# A nanobody against a DsrE family protein

The nanobody covered a patch of its target, a DsrE family protein from Halobacteria, where one side of a helix lay beside loops and strands. This surface offered charged side chains, small alanines, a tyrosine ring and backbone groups free to form hydrogen bonds.

Target sequence: MRTVLHCSAGAPDAQRHALANAANLLADETVALSAVAVVFNGDGVEAVRADSSVADDVRGLLARTPEETNAADAPSIEVCACGNSLAGRDIPADELVYGVDVVSSGVGELTRRQADGYAYVKAP

Starting nanobody: QLQLVESGGGLVQAGGSLRLSCTASGSADVMGWFRQGPGKEREFVAYILLKDGGTYYADSVKGRFTISRDNAKNTLYLQMNSLKSEDTAVYYCAATEPGKNRFNVWGKGTRVTVSS

Modelled complex:
Amino acid sequence: MRTVLHCSAGAPDAQRHALANAANLLADETVALSAVAVVFNGDGVEAVRADSSVADDVRGLLARTPEETNAADAPSIEVCACGNSLAGRDIPADELVYGVDVVSSGVGELTRRQADGYAYVKAP
Amino acid sequence: QLQLVESGGGLVQAGGSLRLSCTASGSADVMGWFRQGPGKEREFVAYILLKDGGTYYADSVKGRFTISRDNAKNTLYLQMNSLKSEDTAVYYCAATEPGKNRFNVWGKGTRVTVSS
Repeated sequence: MRTVLHCSAGAPDAQRHALANAANLLADETVALSAVAVVFNGDGVEAVRADSSVADDVRGLLARTPEETNAADAPSIEVCACGNSLAGRDIPADELVYGVDVVSSGVGELTRRQADGYAYVKAP
Repeated sequence: QLQLVESGGGLVQAGGSLRLSCTASGSADVMGWFRQGPGKEREFVAYILLKDGGTYYADSVKGRFTISRDNAKNTLYLQMNSLKSEDTAVYYCAATEPGKNRFNVWGKGTRVTVSS
């Protein structure tokens, strides 16, 4: 199963909730997860600034590795930021948490992933 | 192939200090430390961007831990001061190979136990 989580909220508690939902999904043994992506757009892109109050959660999520398993068993983990939202807020890509992908638009990325068979979850 | 070898873990009393070392066999864009406590998920501790020396720390370790690099020895350090029982974990050195945007190389880990 593949899941894309979408957060557009600017409040740190909401952003932390979205990141916790991604972590909970990775830990849920009842879900045969092969990929999880978190897409931030709008005010949500503040979550992925290197100095955001939730940046540690972003870094932790991106660094999660399965136990010593072969690469075929490991779910892919991605954090994406809407490039239009970043540009509109004058946030340069080099001020983001290391490992965050900048995508052209958040809604475009959400559309493309759903077309690729990702389940969509608004989070919050 | 880039390889990372950690050392310096051990048993230490709360309030004490340890210094972890990680020797790299090649070049990296980013090097850092992560840790995994008993029954917990792996979490970020600190990393350093080798291009400009920028450092980032988890809130839980700011002011107590210092990440540094000796370029001549290709060695990453983590100085850990004012250790607490919640710092007990296996500490992993991690690196990003040139041209990657993720920590894709990991050491085997070194255990740190902080006793009260």

Residues are numbered sequentially along each chain, not by an antibody scheme. All complexes were modeled, and every binding outcome was predicted from those models rather than measured.

At the start, the binder's framework lay over the target's helix. Binder Phe44 rested against target Asp56 and Arg59, binder Phe34 and Trp106 met target Ala63, and binder Glu41 formed a salt bridge with target Arg64. Nearby, binder Val30, Tyr47 and Thr96 gathered around Tyr98, in a loop of the target. Each variant was compared with the template, meaning the best design up to that point, which at first was the starting nanobody.

## Contacts made by the binding loops

The double swap Y56P/N101Q was predicted to be harmful. Binder Tyr56, just past the second binding loop (CDR2), had leaned on target Ala50, while binder Asn101, in CDR3, had hydrogen-bonded to target Asp101. The variant could not be placed reliably on the target. Proline removes the aromatic ring and constrains the backbone, and glutamine holds its amide one carbon farther out, so either swap could have been responsible.

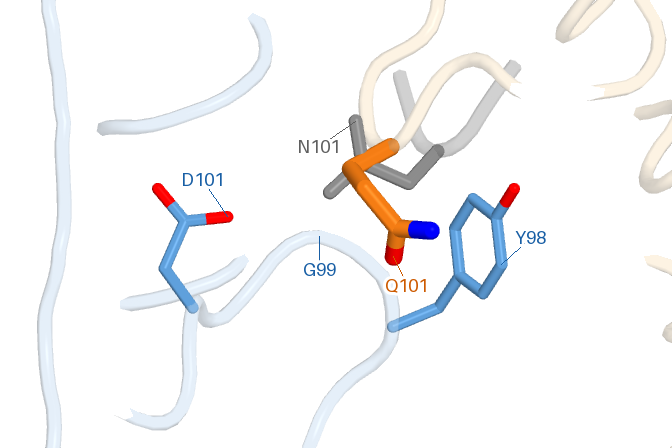
The N101Q swap is shown near target Tyr98, Gly99 and Asp101, with the old side chain in gray, the new one in orange and target residues in blue. These views use one predicted model apiece and draw its polar contacts as dashes; the text counts only contacts that most of the models share.

D29L, in CDR1, was also predicted to be harmful. Binder Asp29 had only grazed target Tyr98, yet with a nonpolar leucine there the model found no convincing binding position. So slight a contact did not explain the result.

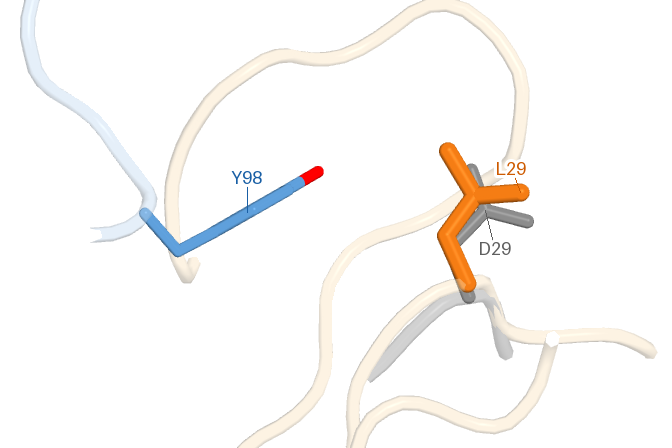
Binder swap D29L is shown with target Tyr98.

For T96M/N101V, the prediction was again harmful. Binder Thr96, near the base of CDR3, had touched target Tyr98, and binder Asn101 had bonded to target Asp101. Methionine is longer than threonine, and the valine side chain cannot form hydrogen bonds. Crowding and a lost polar contact were both plausible, but the variant's placement was too uncertain to distinguish them.

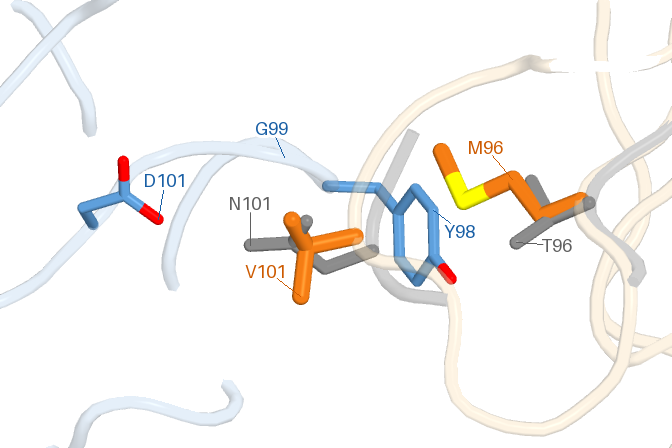
T96M/N101V is overlaid on the template's pose, beside target Tyr98, Gly99 and Asp101.

R102H was predicted to be harmful as well. Binder Arg102 had reached from CDR3 to hydrogen-bond with the backbone of target Ile77, in a strand. Histidine is shorter and usually uncharged, so it may have been unable to span that distance. No dependable complex emerged.

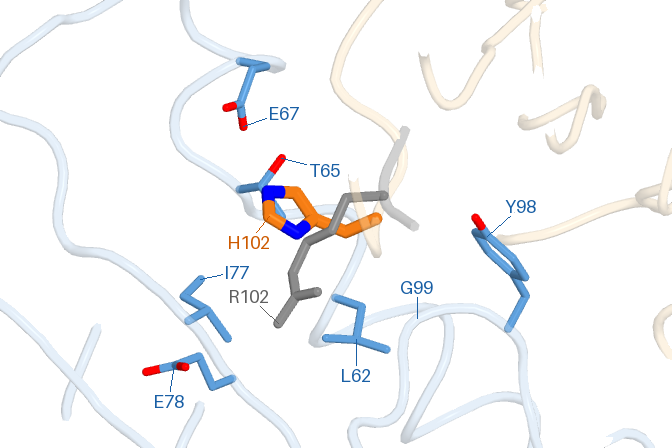
R102H appears among target residues including Leu62, Thr65, Ile77 and Glu78.

Another swap at that position, R102T, was likewise predicted to be harmful, and left the binder's orientation unresolved. Threonine has a hydroxyl, but holds it close to its own backbone. Together, the two variants suggested that polarity alone was insufficient, and that arginine's reach or charge mattered.

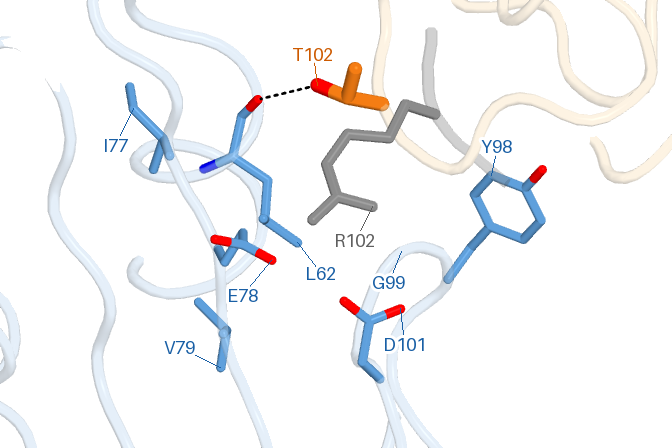
R102T is drawn with target residues including Ile77, Glu78, Val79 and Asp101.

## Around target Arg59 and Tyr98

Y47Q was predicted to be a harmful swap. Binder Tyr47, on the strand leading into CDR2, had linked two parts of the site: it lay against target Arg59 and Tyr98, and hydrogen-bonded to the arginine and to the backbone of the tyrosine. With glutamine, the model lost confidence in the complex. An amide can form hydrogen bonds, but probably could not replace the broad face of the ring.

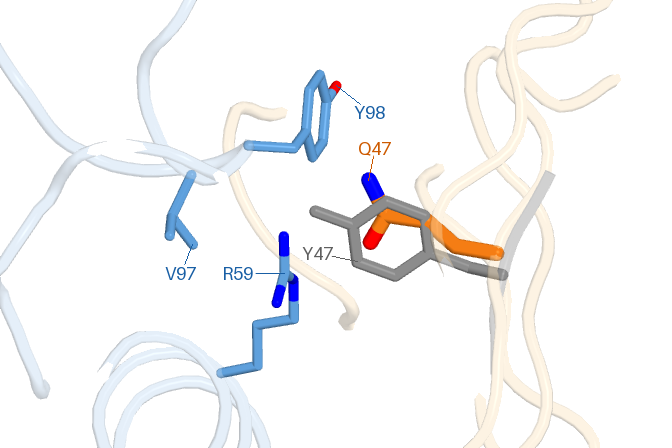
Y47Q is shown beside target Arg59, Val97 and Tyr98.

K100S, in CDR3, was predicted to be harmless, with no real gain or loss. Binder Lys100 had hydrogen-bonded to target Tyr98 through its own backbone, and serine did the same. A main-chain contact can survive a change of side chain, which likely explained the tolerance. The template kept its lysine.

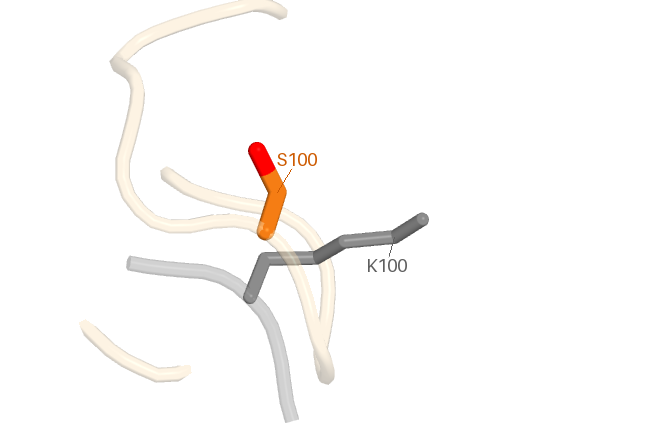
K100S is shown with no target residue close enough to draw.

V30A was predicted to be very helpful, and this variant became the template. In CDR1, binder Ala30 still touched target Tyr98, as valine had. The contacts changed elsewhere: binder Phe103 came to rest on the same tyrosine, while binder Tyr56 left target Ala50 and binder Lys100 lost its backbone hydrogen bond. Removing two methyl groups may have let the target's ring settle better among the binder's loops.

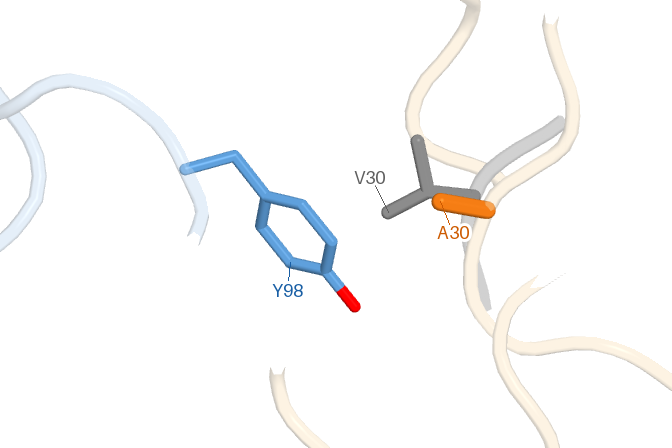
V30A is shown next to target Tyr98.

On this new template, Y47L was predicted to be very harmful. Leucine is hydrophobic, but has neither the flat ring nor the hydroxyl with which binder Tyr47 had engaged target Arg59 and Tyr98. The variant had no trustworthy fit, suggesting that nonpolar bulk alone was not enough here.

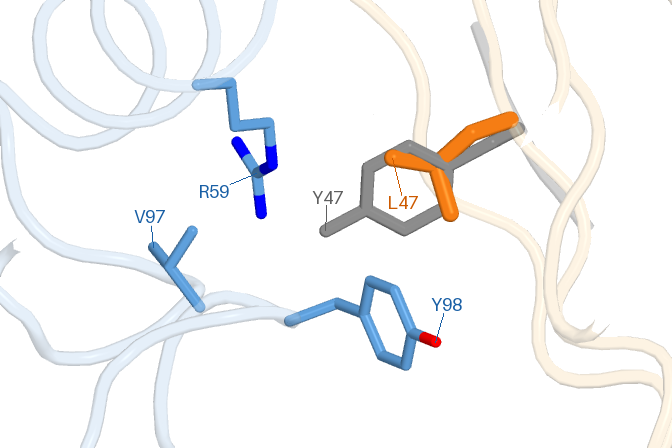
Y47L appears with target Arg59, Val97 and Tyr98.

Y56V, too, was predicted to be very harmful. In the template, binder Tyr56 lay against target Arg59, which valine scarcely reached. The losses spread to its neighbors: binder Tyr47 gave up both its packing and its hydrogen bond with that arginine, and binder Phe44 parted from target Asp56. A new main-chain hydrogen bond between binder Asn101 and target Gly99 did not compensate. The ring of Tyr56 may have helped hold the arginine where Tyr47 could engage it.

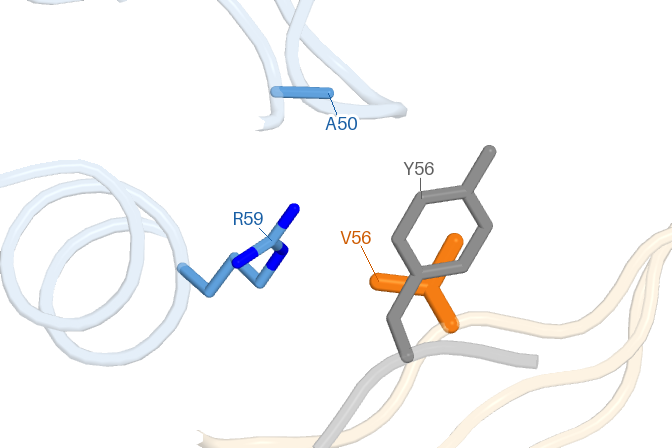
Y56V is drawn with target Ala50 and Arg59.

The prediction for Y47R was also very harmful, with no reliable arrangement of the two proteins. The swap put a positive charge where binder Tyr47 had met target Arg59, so repulsion may have contributed. Since uncharged glutamine and leucine had also fared poorly, the more general inference was that this position needed tyrosine's combination of ring and hydroxyl.

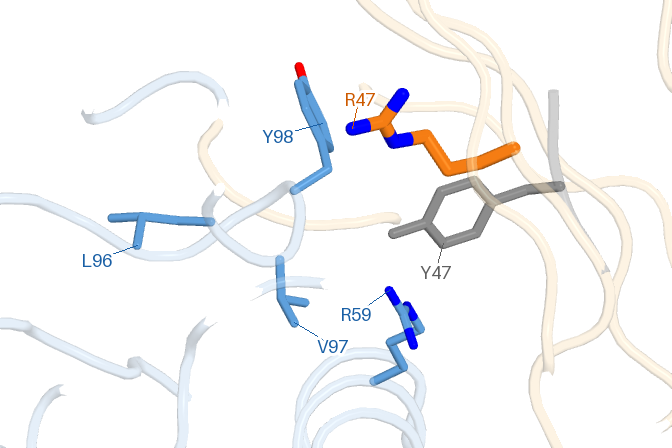
Y47R is shown near target Arg59, Leu96, Val97 and Tyr98.

T96G was predicted to be very helpful and joined V30A in the template. Binder Thr96 had by then both packed against and hydrogen-bonded to target Tyr98, whereas glycine hardly touched it. In exchange, binder Tyr56 regained target Ala50, and binder Asn101 settled against target Gly99 and bonded to its backbone. Extra room or backbone freedom at the base of CDR3 probably improved the surrounding fit. A residue could evidently make a hydrogen bond and still be the poorer choice for its position.

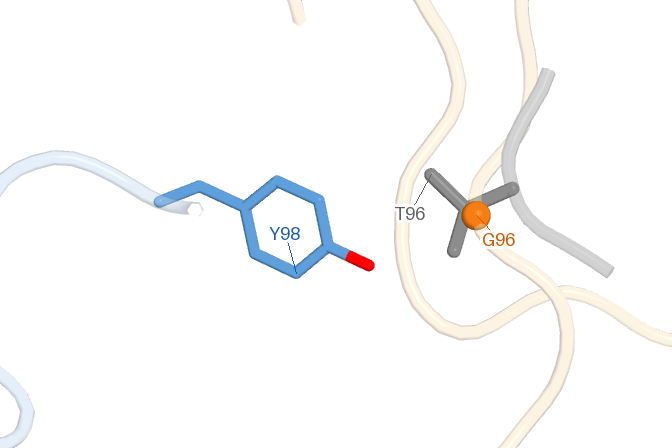
T96G is shown beside target Tyr98.

## Along CDR3 and CDR2

Together, N101Y/R102M were predicted to be very harmful. In the updated template, binder Asn101 hydrogen-bonded to target Asp101 and to the backbone of target Gly99 and Val100. Binder Arg102 formed a salt bridge with that same aspartate, bonded to the Gly99 backbone, and used its own backbone to bond to target Tyr98. A bulky tyrosine and an uncharged methionine probably disrupted this network, although the variant gave no credible complex and the two effects could not be separated.

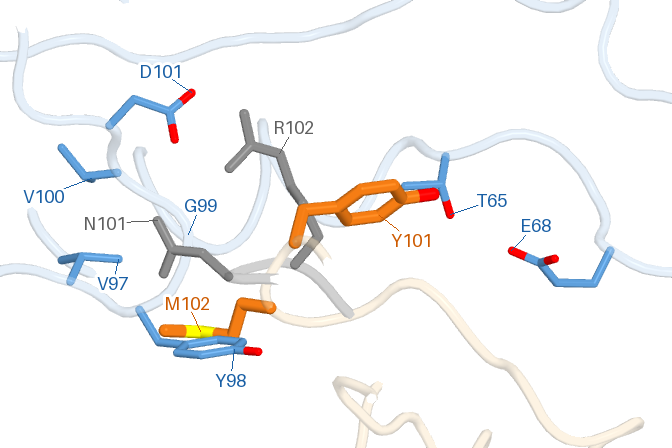
N101Y/R102M is overlaid on the template's pose, with target residues including Tyr98, Gly99, Val100 and Asp101.

D52S, in CDR2, was predicted to be harmless but brought no advantage, so it was not carried forward. Neither aspartate nor serine made a lasting contact with the target, consistent with a position outside the working interface.

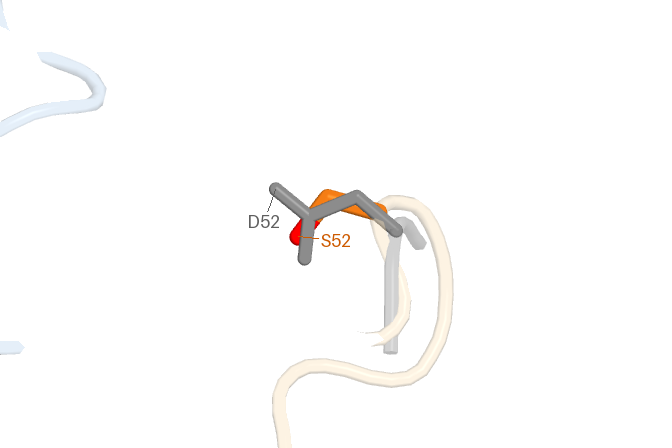
D52S is shown without target residues, as none lay near enough.

The nearby pair G54K/T55I was predicted to be helpful, and both swaps entered the template. Neither original residue had kept steady contact with the target. Afterward, binder Lys54 just brushed target Asp94, while binder Ile55 remained out of contact. Lysine might have added attraction between opposite charges, or isoleucine might have steadied the local strand. The contacts did not establish a cause, and neither swap was tried alone.

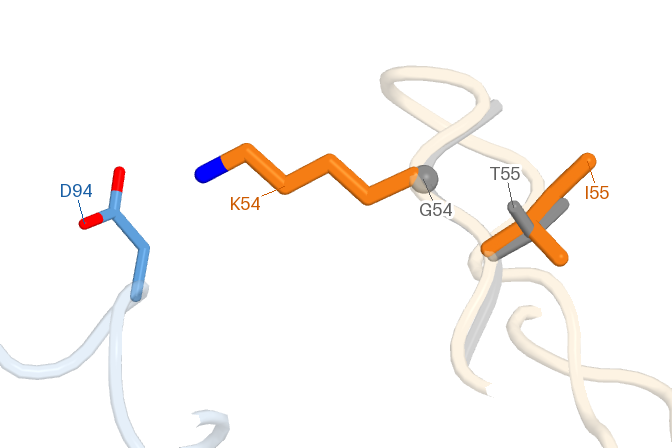
G54K/T55I is drawn with target Asp94.

## The flanks of CDR3

G96W was predicted to be very harmful. Where binder Gly96 had left space, tryptophan pressed against target Tyr98 and Gly99, and the nanobody shifted. Binder Ala30 and Tyr47 both lost their hold on target Tyr98. In the new position, binder Arg102 bonded to the backbone of target Arg64 and Pro75, and binder Phe103 met target Ala63, but these contacts did not make up for the loss. As with T96G, the result suggested that bulk here interfered with the surrounding fit.

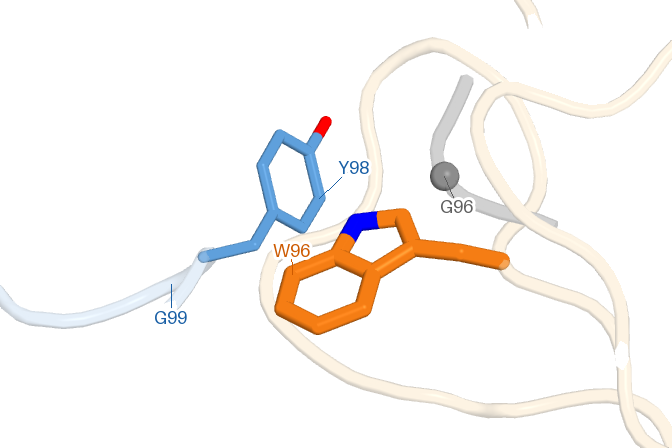
G96W appears beside target Tyr98 and Gly99.

F103M was predicted to be harmless, leaving the design about level with the template. Methionine lay against target Tyr98 as binder Phe103 had, so a flexible nonpolar side chain appeared able to stand in for the ring. Phenylalanine was retained.

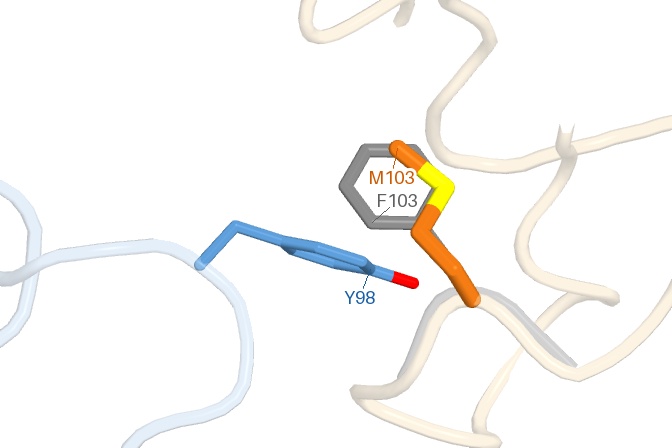
F103M is shown with target Tyr98.

For G96D/F103Y, the predicted effect was very harmful, and the model could not settle on a binding position. Both binder positions had bordered target Tyr98. Aspartate brought bulk and a charge that would be costly to bury, while tyrosine added a hydroxyl to a packing side chain. The earlier results at position 96 made aspartate a reasonable suspect, but this pair did not isolate it.

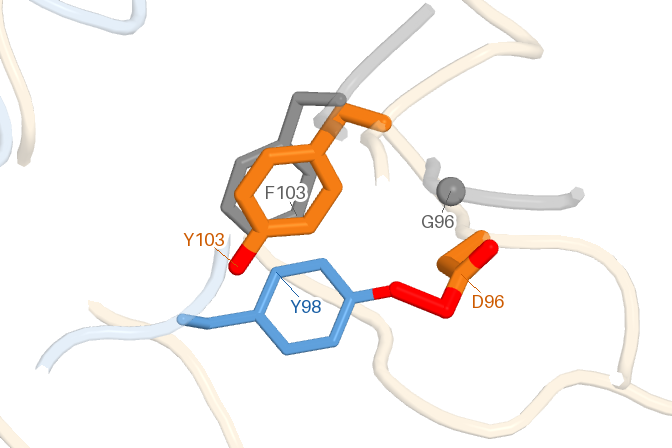
G96D/F103Y is drawn around target Tyr98.

## The interface as a whole

The best design carried V30A/G54K/T55I/T96G. It was predicted to be far better than the starting nanobody, and its interface was modeled with confidence.

Final nanobody: QLQLVESGGGLVQAGGSLRLSCTASGSADAMGWFRQGPGKEREFVAYILLKDGKIYYADSVKGRFTISRDNAKNTLYLQMNSLKSEDTAVYYCAAGEPGKNRFNVWGKGTRVTVSS

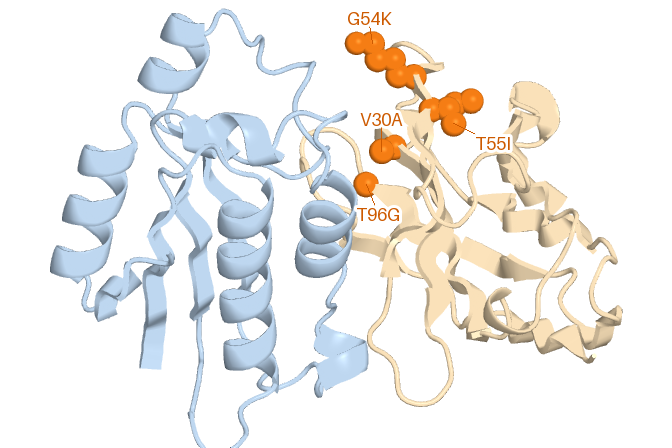
The whole final complex is shown with the target in pale blue, the binder in pale orange and side chains that differ from the start as orange spheres.

The predictions favored a binder that surrounded target Tyr98 while leaving it room. That meant small residues at binder positions 30 and 96, alanine and glycine respectively, with Tyr47, Leu49 and a nonpolar side chain at 103, phenylalanine or methionine, packing against the target's tyrosine. At target Arg59, they favored tyrosines at both binder positions 47 and 56. Along the target's stretch from Tyr98 to Asp101, the preferred partners were binder Asn101 and Arg102, a short amide and a long, positively charged side chain.

Binder Phe34, Phe44 and Trp106 covered the helix, and binder Glu41 paired with target Arg64, though no swap tested these positions. At the edge, binder Lys54 and Ile55 were favored as a pair, while positions 52 and 100 tolerated serine. The predictions argued against bulk at binder position 96, leucine at 29, a shorter side chain at 102, and the loss of either tyrosine beside target Arg59.